A binder for this site on the YbjN domain-containing protein from the Terrabacteria group faces a mixed surface. Aromatic and aliphatic side chains, mostly on helices, lie beside amides and acidic loop residues. The chemical problem is to cover the nonpolar groups without depriving their polar neighbors of hydrogen-bond partners. All structures and outcomes here are computed, and none has been checked by experiment.

Target sequence: MKEPLPSPSATVTQDAILASVVAFFQANDWSFSQHETEPILQMQYQGENGEWLFTVRVREMPGQVVFYSACPVMVPEKKRLAVAEFLTRANYDLIIGNFELDFEGGGVLYKTASIVNQGTDLSSQLIGQLVFVNVMTMDRYLPGLMSVIYANVSPSEAIAQIEQTPTPENP

Starting binder, a helical miniprotein of 76 residues: GKDEPALILLIYYVAPELVEEAKESLKAGKSVKETIAEAAKELKSNGNKEKAIALLDKAMEIFKHIDLDDLKEIVQ

In the starting model, the binder's first helix lays Leu9 against target Trp30, Val131 and Phe132, Leu10 against Phe132, and Tyr13 against Phe132 and Val133. From the same helix, Tyr12 meets target Phe24, Ser124, Gln125 and Gly128. In helix 2, Pro16 rests on target Gln125 and Lys23 supplies hydrogen bonds, while Ile62 in helix 4 covers target Phe132 and Met136. Each mutant is made from and compared with the template, meaning the best design so far.

The K23I mutant scores far below the template. Binder Lys23 hydrogen-bonds to target Asn28 and the backbone of Ala27, which an isoleucine side chain cannot do. Losing these bonds is a likely cause, although the mutant cannot be placed reliably on the target.

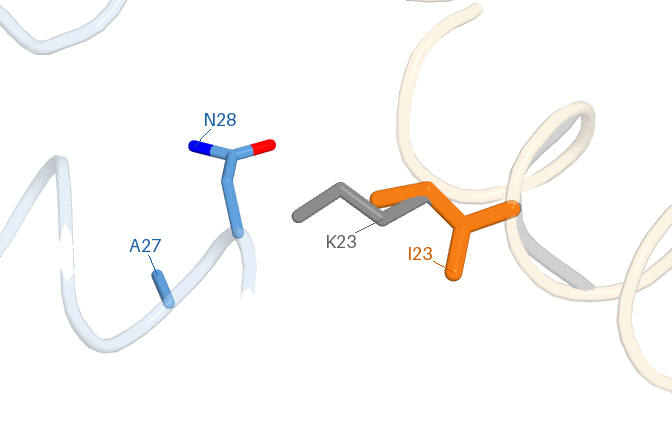
K23I is overlaid on the template's pose, with the old side chain gray, the new one orange, and target Ala27 and Asn28 blue. In every panel, a dashed line is a polar contact in that particular model; only those that persist from model to model count as bonds in the text.

With Y12W, predicted affinity decreases. Binder Tyr12 lies between target Phe24 and the helix bearing Gly128, and with tryptophan the binding mode becomes uncertain. The larger ring system may fit this space poorly, and it lacks the hydroxyl.

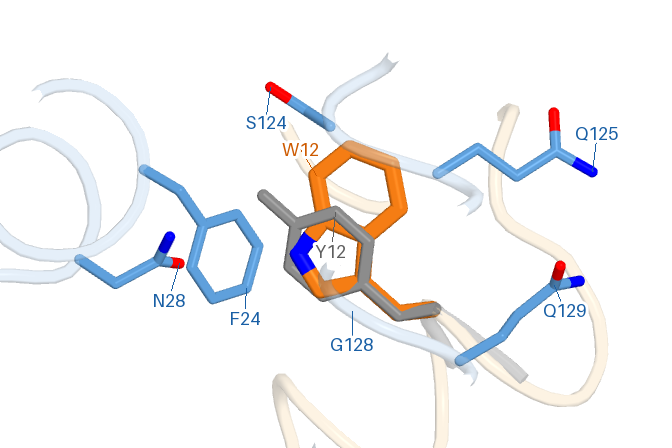
Y12W is shown with target Phe24, Asn28, Ser124, Gln125, Gly128 and Gln129.

Y12V, at the same position, is computed to be strongly unfavorable. No dependable complex emerges. Valine is probably too short to span the surface that tyrosine covers, and its branching near the backbone suits a helix poorly.

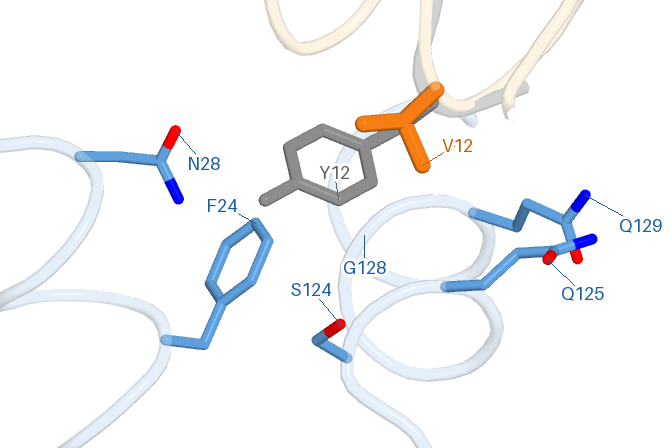
Y12V appears among target Phe24, Asn28, Ser124, Gln125, Gly128 and Gln129.

Predicted affinity is much lower for K27G. Binder Lys27 has no persistent target contact, so no lost interaction explains why the docking becomes uncertain. Glycine's flexibility may loosen helix 2, which also carries Lys23.

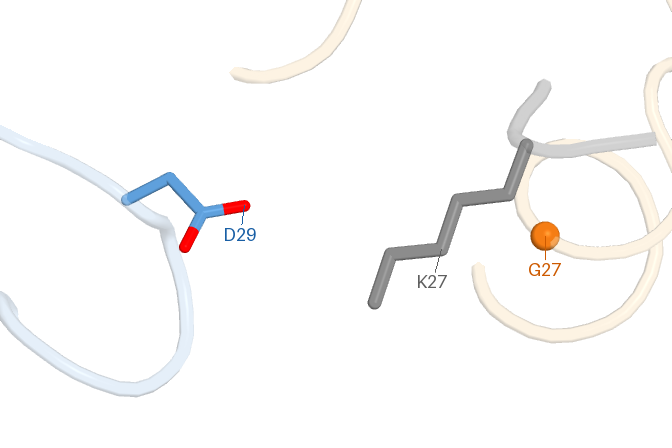
K27G is drawn with target Asp29.

A40L scores above the template and is carried forward. Neither alanine nor leucine at this helix 3 position engages the target steadily. The larger side chain might improve packing within the binder, but the contacts leave the gain unexplained.

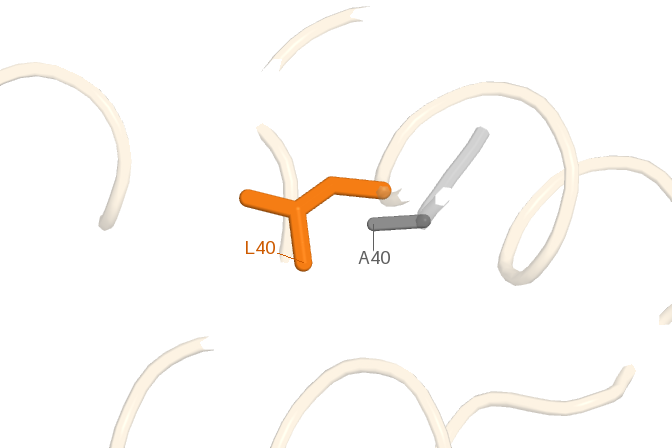
A40L is shown with no target residue near enough to draw.

At the next residue along, K41R sharply decreases predicted affinity. The positive charge is preserved and binder Lys41 has no regular partner on the target, yet the mutant has no well-defined placement. The cause is unclear.

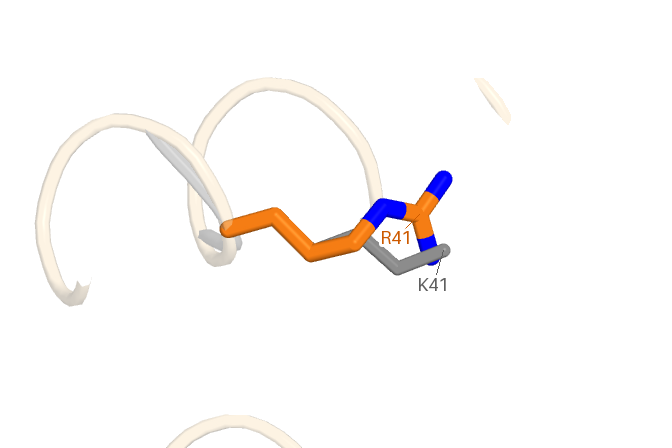
K41R is superimposed on the template's pose, with no target residue in range.

The E73A substitution is computed to be highly unfavorable. Binder Glu73, in helix 5, holds no lasting contact with the target, and the alanine model is too uncertain to interpret. An indirect effect of removing the charge is possible.

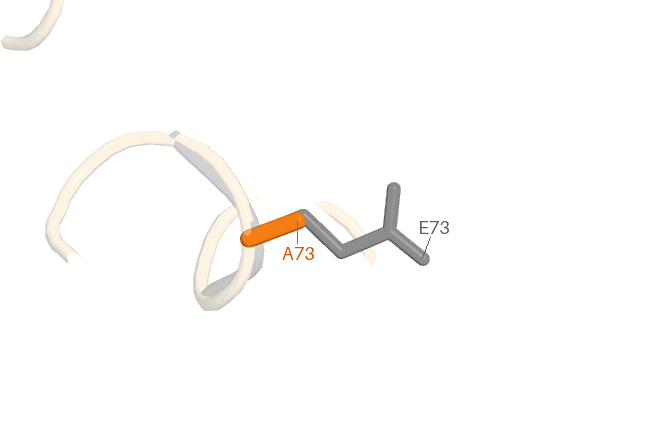
E73A is laid onto the template's pose, with no target residue close by.

E24A scores far below the template. Unlike its neighbor Lys23, binder Glu24 forms no steady bond to the target, and the mutant gives no trustworthy complex. Alanine generally suits helices, so the lost carboxylate is a more plausible cause than backbone strain.

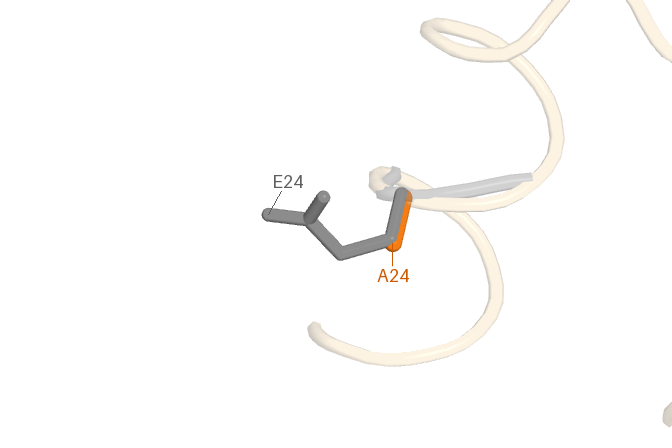
E24A is overlaid on the template's pose, with no target residue near enough to show.

With L9P, predicted affinity decreases steeply. Binder Leu9 sits against the hydrophobic group of target Trp30, Val131 and Phe132. Proline has less reach and no amide hydrogen to sustain helix 1, and either defect could explain the lack of a convincing binding mode.

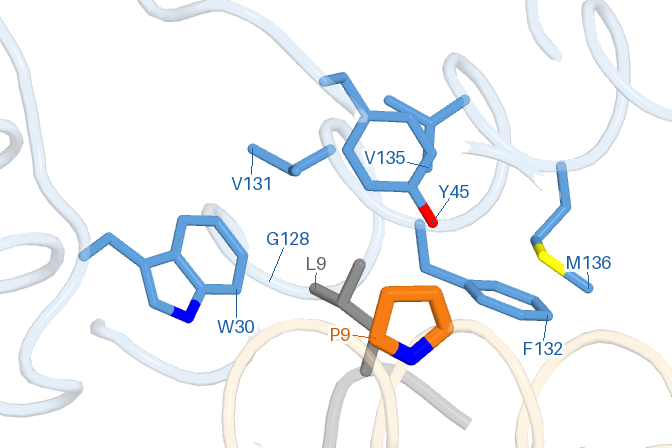
L9P is shown with target residues including Trp30, Tyr45, Val131 and Phe132.

Predicted affinity is lower for S31T. Binder Ser31 lies in a loop without stable target contacts, and the mutant's placement is unreliable. The added methyl group may disturb the loop, though the interface offers no evidence for this.

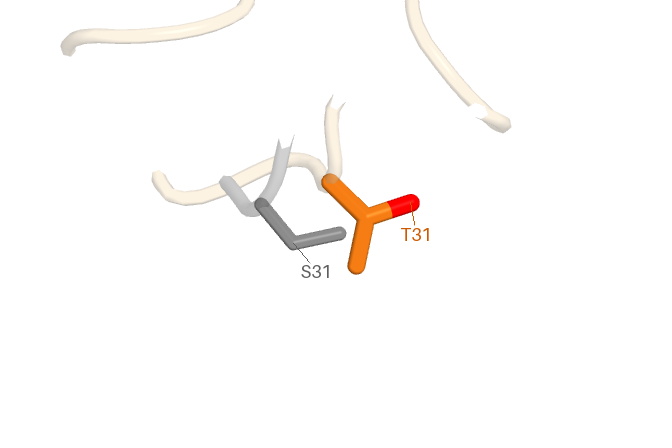
S31T appears with no target residue in drawing range.

E61G is computed to be favorable, and this mutant becomes the template, retaining A40L. Binder Glu61 in helix 4 only grazes target Arg140, and glycine makes no steady contact. Elsewhere, binder Leu9 gains packing against target Tyr45, and the backbone of binder Tyr12 gains a hydrogen bond to target Gln129. The benefit may come from a small change in how helix 1 is seated.

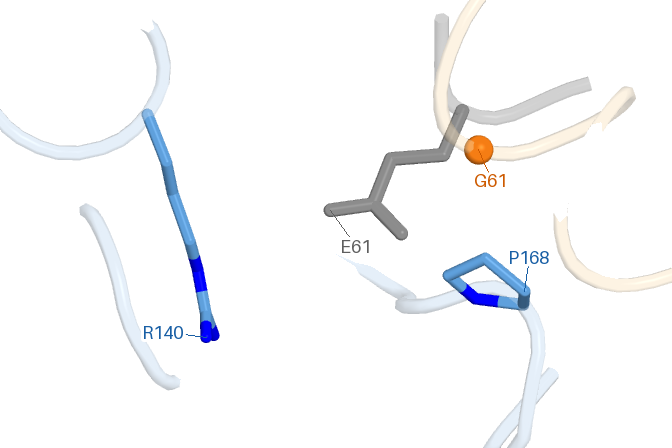
E61G is drawn with target Arg140 and Pro168.

The Y13L mutant scores far below this template. Binder Tyr13 lies across target Gln129, Phe132 and Val133, whereas the leucine version finds no reliable position. Hydrophobicity alone appears insufficient, perhaps because a broad ring with a polar tip better matches this mixed patch.

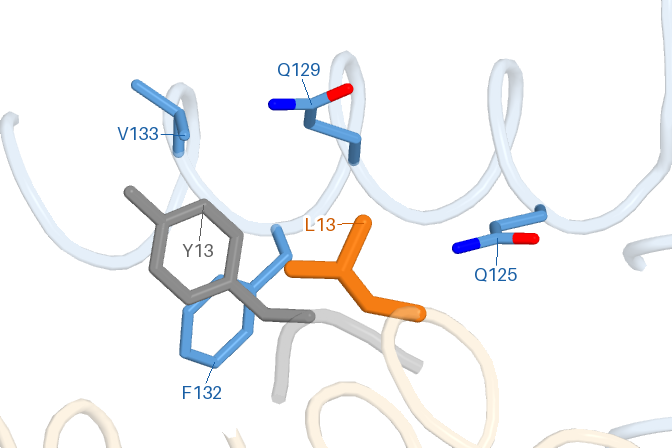
Y13L is shown beside target Gln125, Gln129, Phe132 and Val133.

K64S greatly decreases predicted affinity. Neither residue at this binder loop position touches the target consistently. However, the salt bridge from binder Lys2 to target Glu48 disappears, as does the contact of binder Leu9 with target Tyr45, suggesting that the loop indirectly influences helix 1.

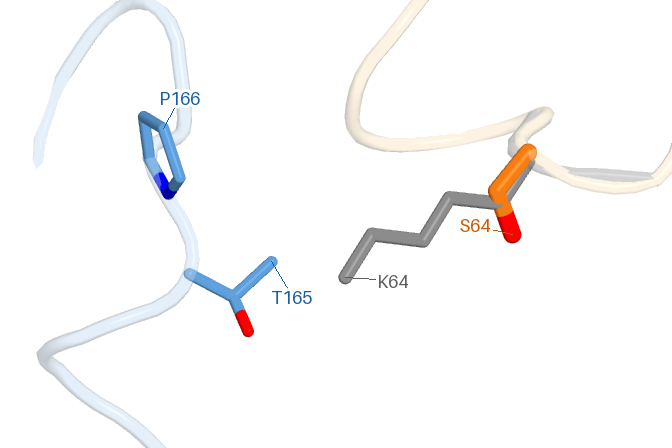
K64S appears with target Thr165 and Pro166.

For P5K, predicted affinity is much higher, and the substitution joins A40L and E61G in the template. Binder Pro5 only brushes target Trp30, while lysine packs against it, although binder Lys2 stops packing against target Glu48. Lysine's methylene chain can cover an indole ring while leaving its charge in water. Removing proline may also steady helix 1, and this mutant does not separate the two effects.

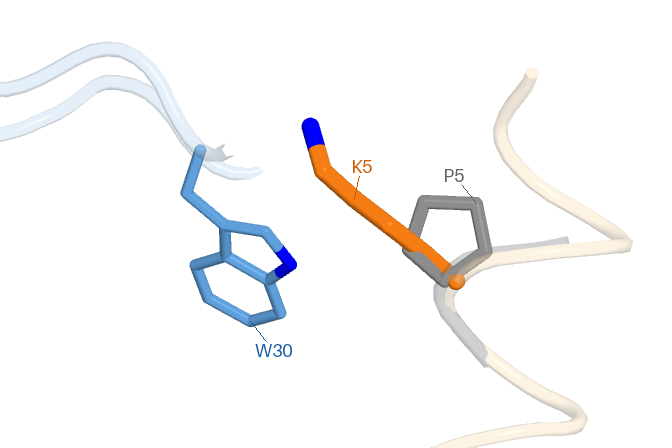
P5K is shown next to target Trp30.

Y12M is computed to be very unfavorable. In the current template, binder Tyr12 contacts target Phe24, Asn28, Ser124, Gln125 and Gly128, and hydrogen-bonds to Asn28 and, through its backbone, to Gln129. Methionine retains only Phe24. Binder Lys23 also loses its bond to the target Ala27 backbone, and a new hydrogen bond from binder His65 to target Glu48 does not compensate. Together with the tryptophan and valine results, this suggests that the site prefers tyrosine's combination of ring size and hydroxyl.

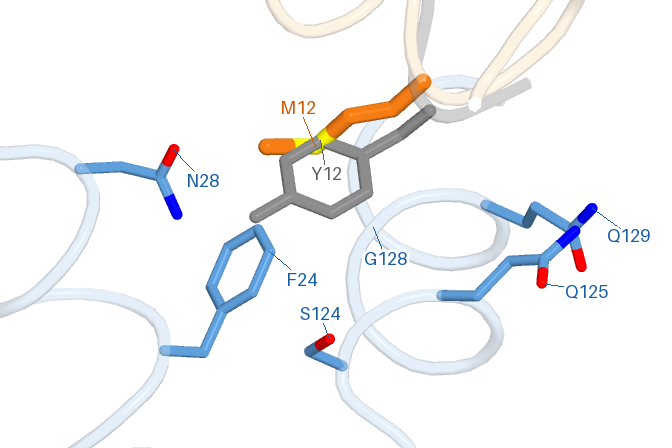
Y12M is drawn among target Phe24, Asn28, Ser124, Gln125, Gly128 and Gln129.

S45A leaves predicted affinity essentially unchanged, so the template keeps serine. Neither side chain at this helix 3 position has a steady target partner. Binder Tyr13 gains contact with target Glu169, and binder Lys58 packs against target Pro168 and hydrogen-bonds to its backbone, but these additions bring no evident benefit.

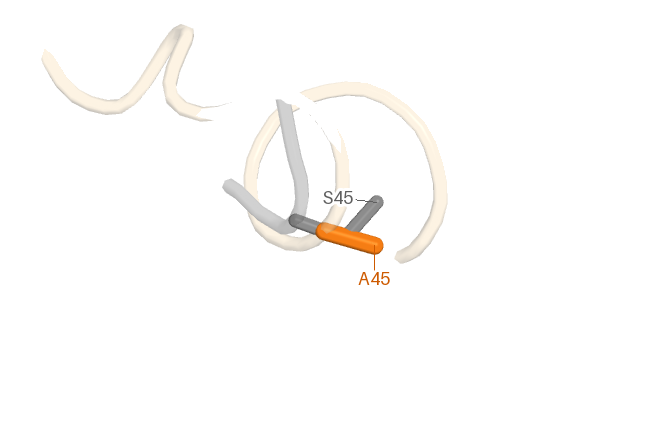
S45A is shown with no target residue close enough to include.

With I62F, the mutant scores far below the template. Phenylalanine still meets target Phe132 and Met136, as isoleucine does, but the backbone of binder Tyr12 loses its hydrogen bond to target Gln129. The bulkier ring may keep its local partners at the cost of shifting helix 1.

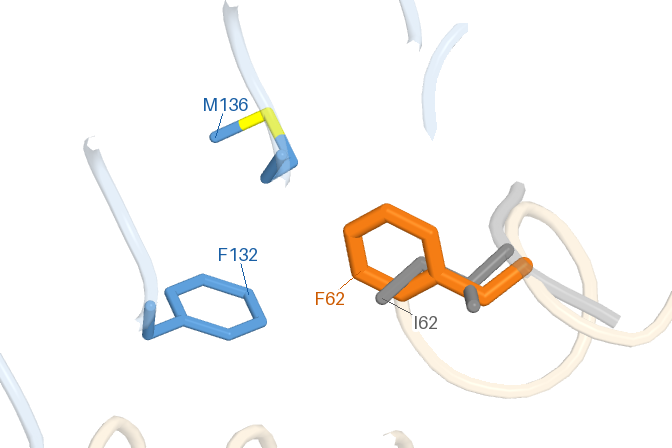
I62F appears with target Phe132 and Met136.

The best design overall carries P5K, A40L and E61G. It scores far above the starting binder, and its interface is modelled with confidence.

Final sequence: GKDEKALILLIYYVAPELVEEAKESLKAGKSVKETIAEALKELKSNGNKEKAIALLDKAMGIFKHIDLDDLKEIVQ

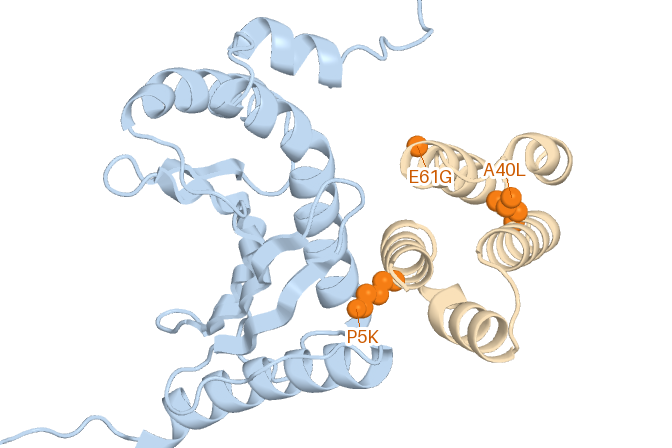
The final complex shows the target in pale blue and the binder in pale orange, with P5K, A40L and E61G as orange spheres.

The predictions favor a binder that covers target Trp30 and the surface around Phe132 with aliphatic side chains: Leu9, Leu10, Ile62 and the long stem of Lys5. They favor tyrosine where nonpolar surface meets amides, with binder Tyr12 at target Phe24 and Asn28 and binder Tyr13 over target Gln129, Phe132 and Val133. Binder position 23 appears to need a hydrogen-bond donor for target Ala27 and Asn28. The final model also pairs binder Pro16 with target Gln125 and binder Lys2 with target Gln46 and Glu48, while binder Asp3 sits near the like charge of Glu48, but none of these positions is tested directly.

Outside the main contacts, the predictions favor binder Leu40 and Gly61. They disfavor proline at 5 or 9, phenylalanine at 62, and every replacement tried for the two tyrosines. They also argue against treating binder Glu24, Lys27, Ser31, Lys41, Lys64 and Glu73 as free to change, since the substitutions tried there lower predicted affinity even though these residues make no steady contact with the target.